Q: The target is oxytocin-neurophysin 1 from Theria, possibly just one domain: SPAPSRQCLPCGPGGKGRCFGPSICCGDELGCFVGTAEALRCQEENYLPSPCQSGQKACGSGGRCAAAGICCSPDGCRSDPACDPEAAFSQH
The starting design is a 79-residue minibinder: MSLEVIKKFREFHKKNELPKLKKGEALIIFEAPDGDIYVESRSQKKLEEMKKYFKKFEEETGIKLKAEQEGNVIKYERQ
How does it sit?

A: Every structure and binding outcome here is computed, not measured. The binder's first strand pairs with a target strand, with Leu27, Ile29 and Glu31 making backbone hydrogen bonds to target Cys32 and Val34. Binder Ile28 rests against target Ile70, Cys77 and Arg78. Around this strand, binder Arg10, His13, Glu40 and Arg42 make polar contacts.

Q: Do p.Leu27Pro and p.Glu31Arg undermine what the starting design does well?

A: Yes, predicted binding weakens. Both original residues hydrogen-bond to the target's backbone, and the variant has no reliable placement. Proline lacks an amide hydrogen and arginine reverses the charge, so either could be responsible.

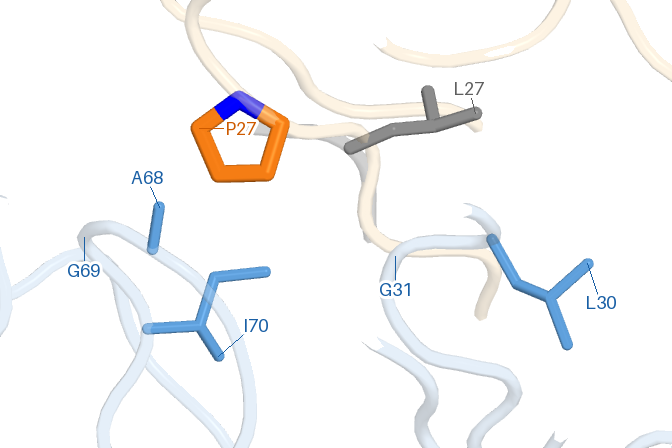
p.Leu27Pro near target Leu30, Gly31 and Ile70, with the old side chain gray, the new one orange and target residues blue, as in all close-ups. Throughout, dashed lines are the polar contacts of just the one model drawn; the text follows the consensus of the predictions, so the two can differ.

Q: My colleague thinks p.Leu18Ile with p.Ile28Val binds more poorly. Is that true?

A: The prediction agrees. Binder loop residue Leu18 touches target Phe33, while valine shortens the side chain facing target Ile70. Packing may suffer at either site, but the new arrangement is uncertain.

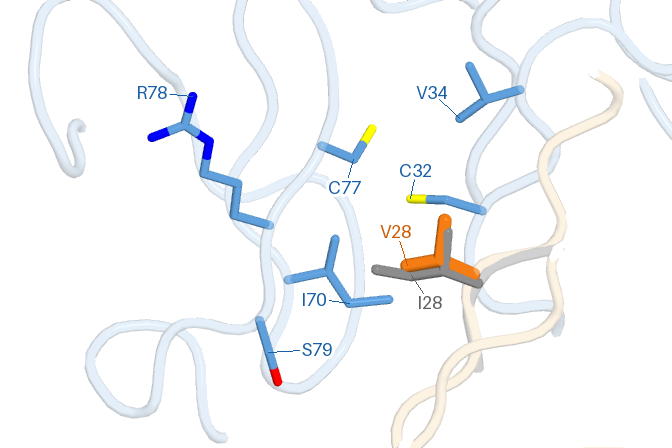
p.Ile28Val near target Ile70, Cys77 and Arg78.

Q: Can p.Ile28Leu with p.Glu40Arg out-bind the starting design?

A: No, it is predicted to fall far short, with no convincing bound structure. Leucine moves the branch point at 28, while arginine replaces a second-strand acid that hydrogen-bonds to target Ser79.

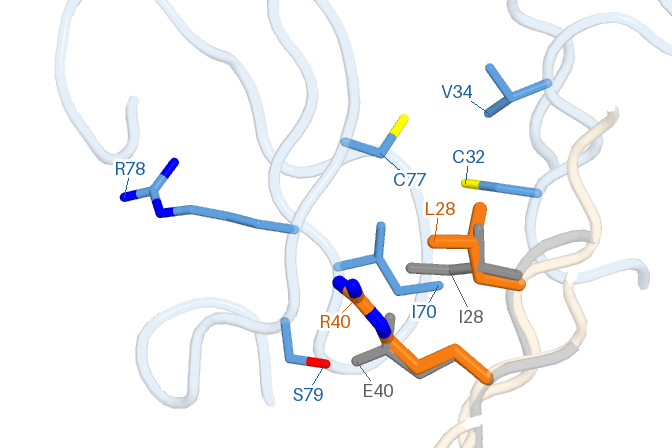
p.Ile28Leu and p.Glu40Arg near target Ile70, Arg78 and Ser79.

Q: If p.Glu31Gln and p.Arg42Gly were the only differences, would binding remain the same?

A: No, it is expected to decrease. Glutamine removes the charge beside target Gly35 and Thr36, and glycine cannot keep the binder loop's salt bridge to target Asp84. The complex is too uncertain to apportion blame.

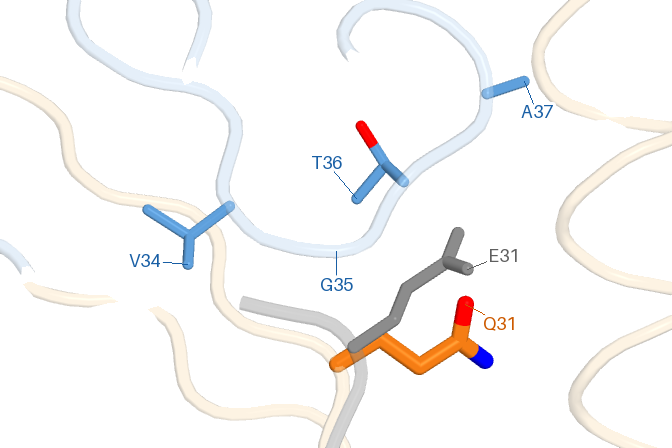
p.Glu31Gln near target Val34, Gly35 and Thr36.

Q: Does p.Leu27Phe alone undermine the interface?

A: Yes, modelled binding is weaker. Leu27 contributes a backbone bond to target Cys32, which phenylalanine could also make. The ring may fit poorly in these surroundings, but no dependable structure shows why.

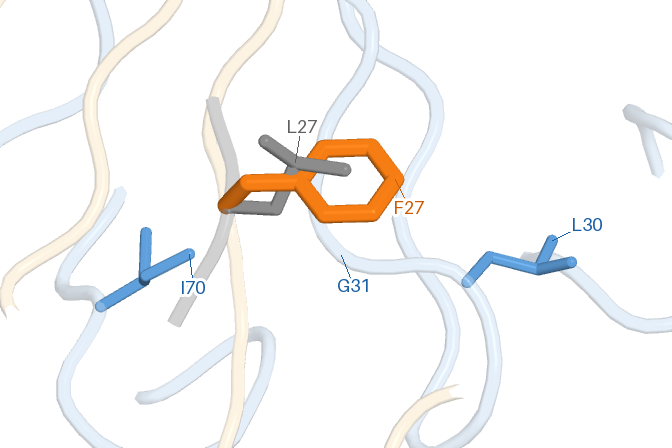
p.Leu27Phe near target Leu30, Gly31 and Ile70.

Q: Is my colleague right that p.Glu31Tyr binds more poorly?

A: Yes, much more poorly, by prediction. Glu31 pairs with target Val34 and lies against Gly35 and Thr36. The tyrosine variant finds no settled position, suggesting that a neutral ring is a poor substitute for this acid.

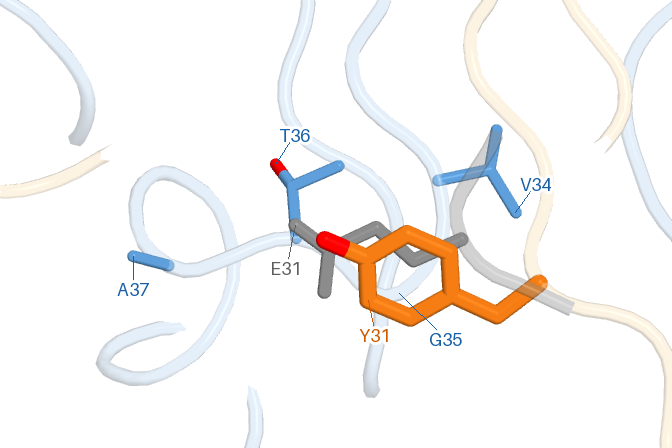
p.Glu31Tyr near target Val34, Gly35 and Thr36.

Q: Can p.Arg10Met with p.Glu31Leu bind more tightly?

A: No, computed binding drops sharply, and docking is uncertain. Methionine cannot reproduce the hydrogen bond from Arg10, on the binder's first helix, to the backbone of target Gly35. Leucine removes another polar group nearby.

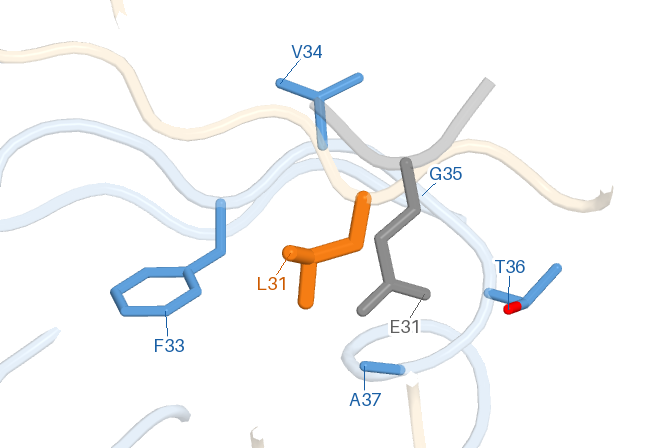
p.Glu31Leu near target Val34, Gly35 and Thr36.

Q: Would binding stay the same with p.His13Asn and p.Ile28Leu?

A: No, a large decrease is predicted. Helical His13 hydrogen-bonds to target Glu38, which the shorter asparagine may not reach, and leucine reshapes the contact with target Ile70. No trustworthy complex emerges.

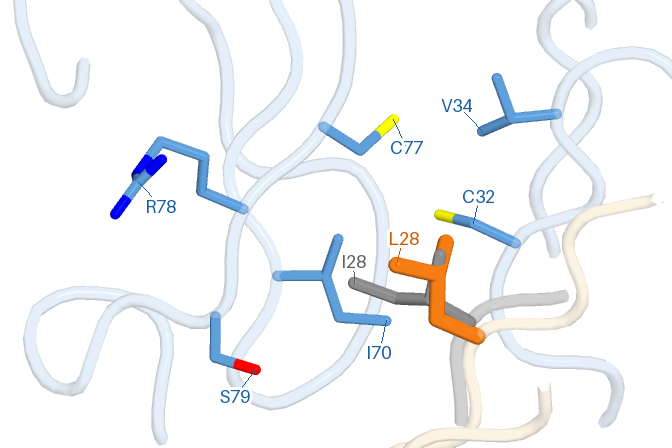
p.Ile28Leu near target Ile70, Cys77 and Arg78.

Q: Does p.His13Asn with p.Arg42Met undermine binding?

A: No, it keeps pace in the prediction, though it is not carried forward. Asn13 has no lasting target contact. Met42 trades the salt bridge with target Asp84 for packing against Ser79, whose backbone gains a hydrogen bond from binder Glu40. Both original polar contacts seem replaceable, which casts suspicion on Leu28 in the previous round.

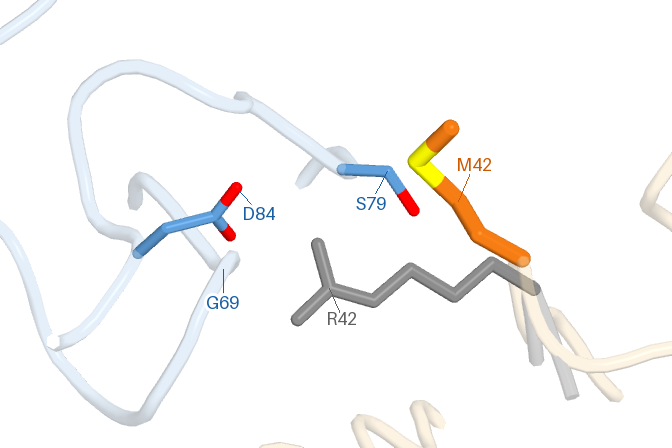
p.Arg42Met near target Ser79 and Asp84.

Q: My colleague expects p.Leu21Pro with p.Ile29Met to bind more poorly. Does it?

A: No, it is predicted to bind more strongly and becomes the best design so far. Pro21 keeps the loop's contacts with target Glu29 and Leu30, and Met29 keeps the strand pairing and the packing against target Phe33. Binder Lys23 now reaches target Ala68 and binder Ile28 meets target Cys32, while binder Glu40 loses its bond to target Ser79. A stiffer loop or a more adaptable strand side chain might seat the binder better; neither mutation is isolated.

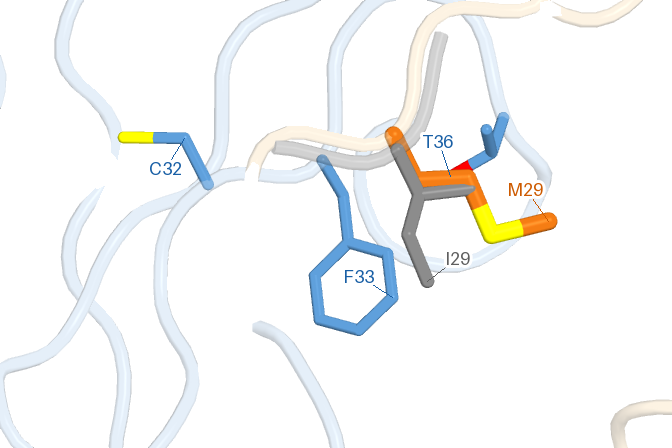
p.Ile29Met near target Cys32, Phe33 and Thr36.

Q: Can adding p.His13Leu and p.Ile28Val beat that design?

A: No, predicted binding is far weaker, without a credible placement. His13 only grazes target Glu38 in this design, whereas Ile28 contacts target Cys32, Ile70, Cys77 and Arg78. Trimming it is the likelier cause, though unproven.

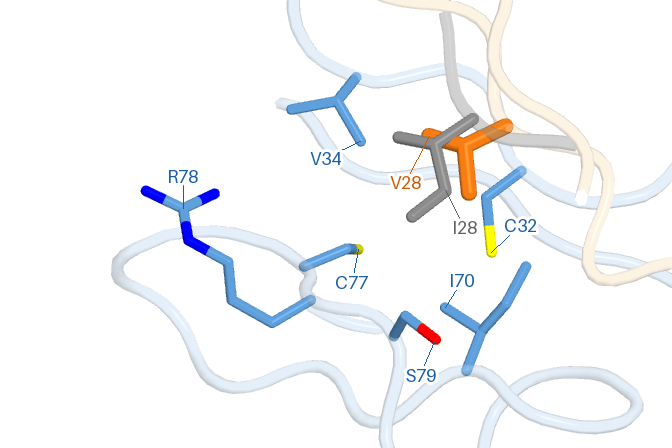
p.Ile28Val near target Cys32, Ile70, Cys77 and Arg78.

Q: If p.Ala26Met were the only difference from the best design so far, would binding remain the same?

A: No, it is predicted to increase, and the mutation is kept. Ala26, in the loop before the pairing strand, touches target Gly69 and Ile70; methionine spans Ile70 and Ser79. Its longer nonpolar chain probably covers more surface, outweighing the loss of binder Lys23's contact with target Ala68.

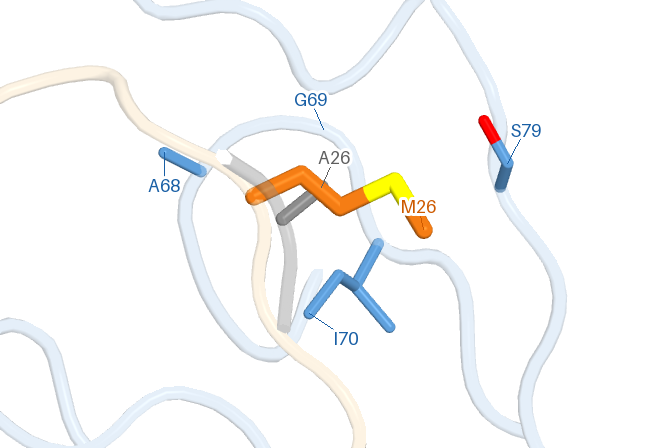
p.Ala26Met near target Gly69, Ile70 and Ser79.

Q: Does p.Gly24Ser undermine that design?

A: Yes, severely, according to the prediction. Gly24 just brushes target Ala68 and Pro85. Serine makes no steady contact, and binder Met29 loses target Thr36. These small changes hardly explain the drop; the loop may need a backbone shape that glycine adopts more easily.

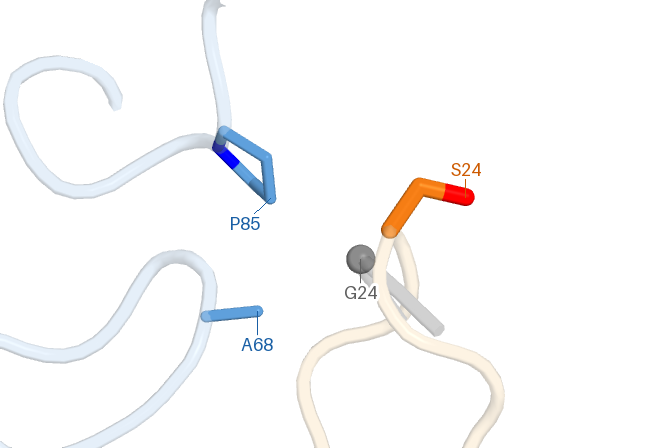
p.Gly24Ser near target Ala68 and Pro85.

Q: Is it true, as my colleague thinks, that p.Ile28Val with p.Met29Ala binds more poorly?

A: Yes, the predicted loss is large. Ile28 lies against target Cys32, Ile70 and Arg78, and Met29 against target Phe33 and Thr36. Shrinking both probably strips packing from both faces of the strand, though the resulting structure is unreliable.

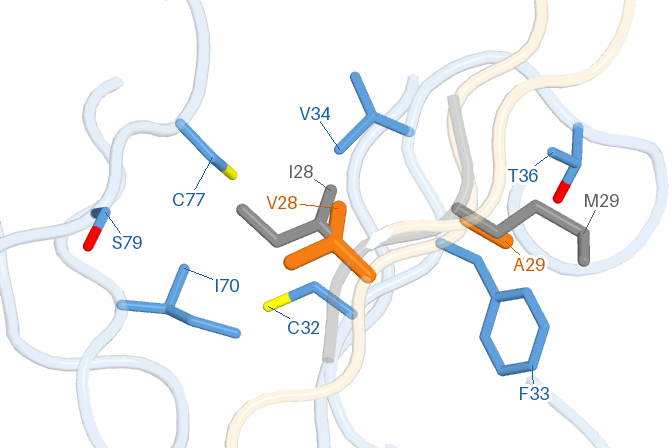
p.Met29Ala and p.Ile28Val near target Phe33, Thr36 and Ile70.

Q: Can p.Leu27Ile with p.Glu31Leu out-bind the best design so far?

A: No, it trails badly in the prediction, with no clear binding mode. The original residues secure the two ends of the pairing, at target Cys32 and Val34. The replacements could make the same backbone bonds, so side-chain shape or the lost charge presumably matters.

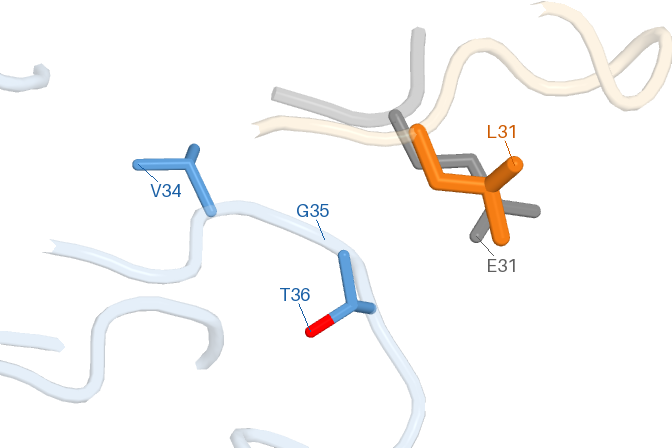
p.Glu31Leu near target Val34, Gly35 and Thr36.

Q: Would p.Pro21Ala with p.Ile28Val leave binding unchanged?

A: No, it is expected to fall steeply. Alanine removes the ring that meets target Glu29 and Leu30, and valine again offers target Ile70 less bulk. With the placement in doubt, their effects cannot be separated.

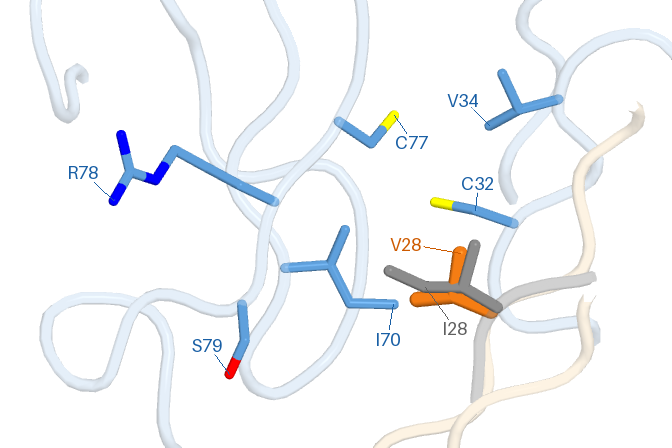
p.Ile28Val near target Cys32, Ile70 and Arg78.

Q: Do p.Leu18Pro and p.Leu27Phe undermine what the best design so far does well?

A: No, they build on it: predicted binding improves, and both are kept. Pro18 retains the contact with target Phe33. Phe27 keeps its backbone bond to target Cys32 and now also meets Phe33, while binder Glu31 loses its contact with target Thr36. Aromatic packing may help, but p.Leu27Phe alone hurt the starting design, so any benefit seems to depend on Pro18 or the mutations kept earlier.

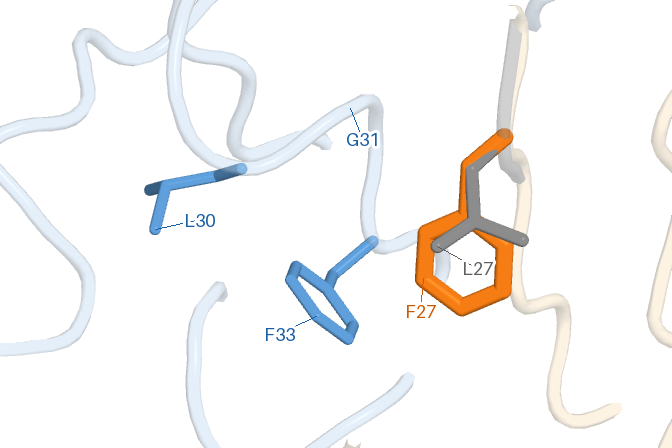
p.Leu27Phe near target Leu30, Gly31 and Phe33.

Q: My colleague suspects p.Ile28Trp binds more poorly. Is that so?

A: Yes, modelled binding is far weaker. Isoleucine contacts target Ile70 and Arg78; tryptophan keeps Ile70, loses Arg78 and adds Cys32, Val34 and Cys77. Binder His13, Met26 and Arg42 gain contacts with target Phe33, Ala68 and Ser79, respectively. The bulky ring may shift the binder into a poorer fit despite touching more.

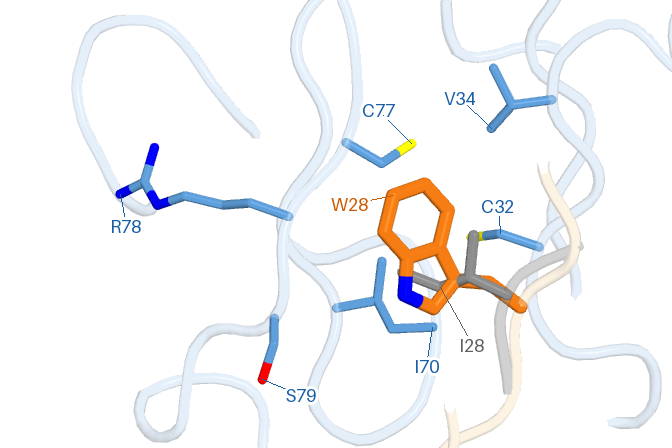
p.Ile28Trp near target Cys32, Val34, Ile70 and Cys77.

Q: Can p.Glu25Ala with p.Phe30Ile out-bind the best design so far?

A: No, it is predicted to fall short. The loop loses Glu25's faint contact with target Ala68, while Ile30 meets target Val34 as phenylalanine does. Binder Lys23 regains target Ala68, and binder Met26 leaves target Ser79 for Asp28 and Gly31. That shift may be costly, but neither mutation can be singled out.

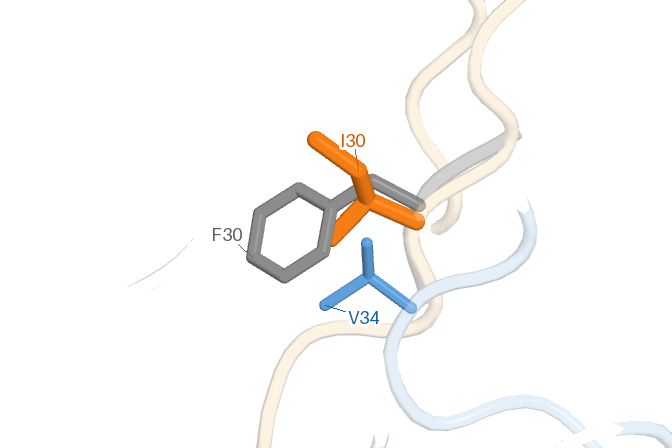
p.Phe30Ile near target Val34.

Q: Which design is best overall?

A: The one carrying p.Leu18Pro, p.Leu21Pro, p.Ala26Met, p.Leu27Phe and p.Ile29Met. It is predicted to bind far better than the start, with a confidently modelled interface.
Its sequence is: MSLEVIKKFREFHKKNEPPKPKKGEMFIMFEAPDGDIYVESRSQKKLEEMKKYFKKFEEETGIKLKAEQEGNVIKYERQ

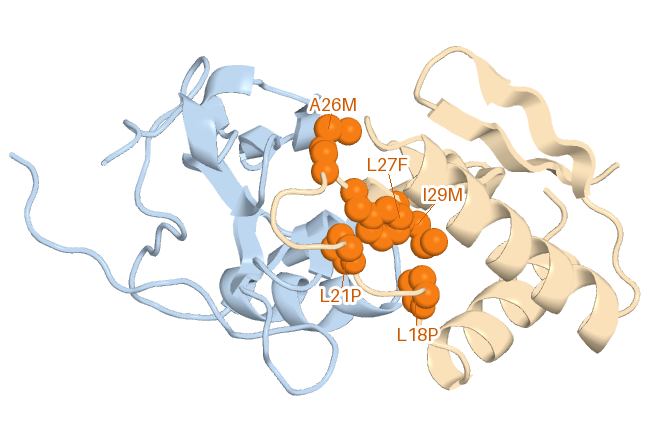
The final complex, with the target pale blue, the binder pale orange and side chains that differ from the start as orange spheres.

Q: What does this target want from a binder?

A: The predictions favor a strand whose backbone at binder positions 27, 29 and 31 pairs with target Cys32 and Val34, flanked by well-fitted nonpolar side chains. Binder Met26 and Ile28 cover target Ile70, and binder Phe30 meets target Val34. Binder Pro18, Phe27 and Met29 gather around target Phe33, and binder Pro21 meets target Leu30, although these four are supported only in combination.

The predictions also favor keeping binder Gly24, Ile28 and Glu31. Avoid serine at 24, tryptophan at 28 and tyrosine at 31, each very costly alone. Every other variant changing 28 or 31 also loses ground, though always alongside a second mutation. The polar contacts from binder His13 and Arg42 to target Glu38 and Asp84 appear more negotiable.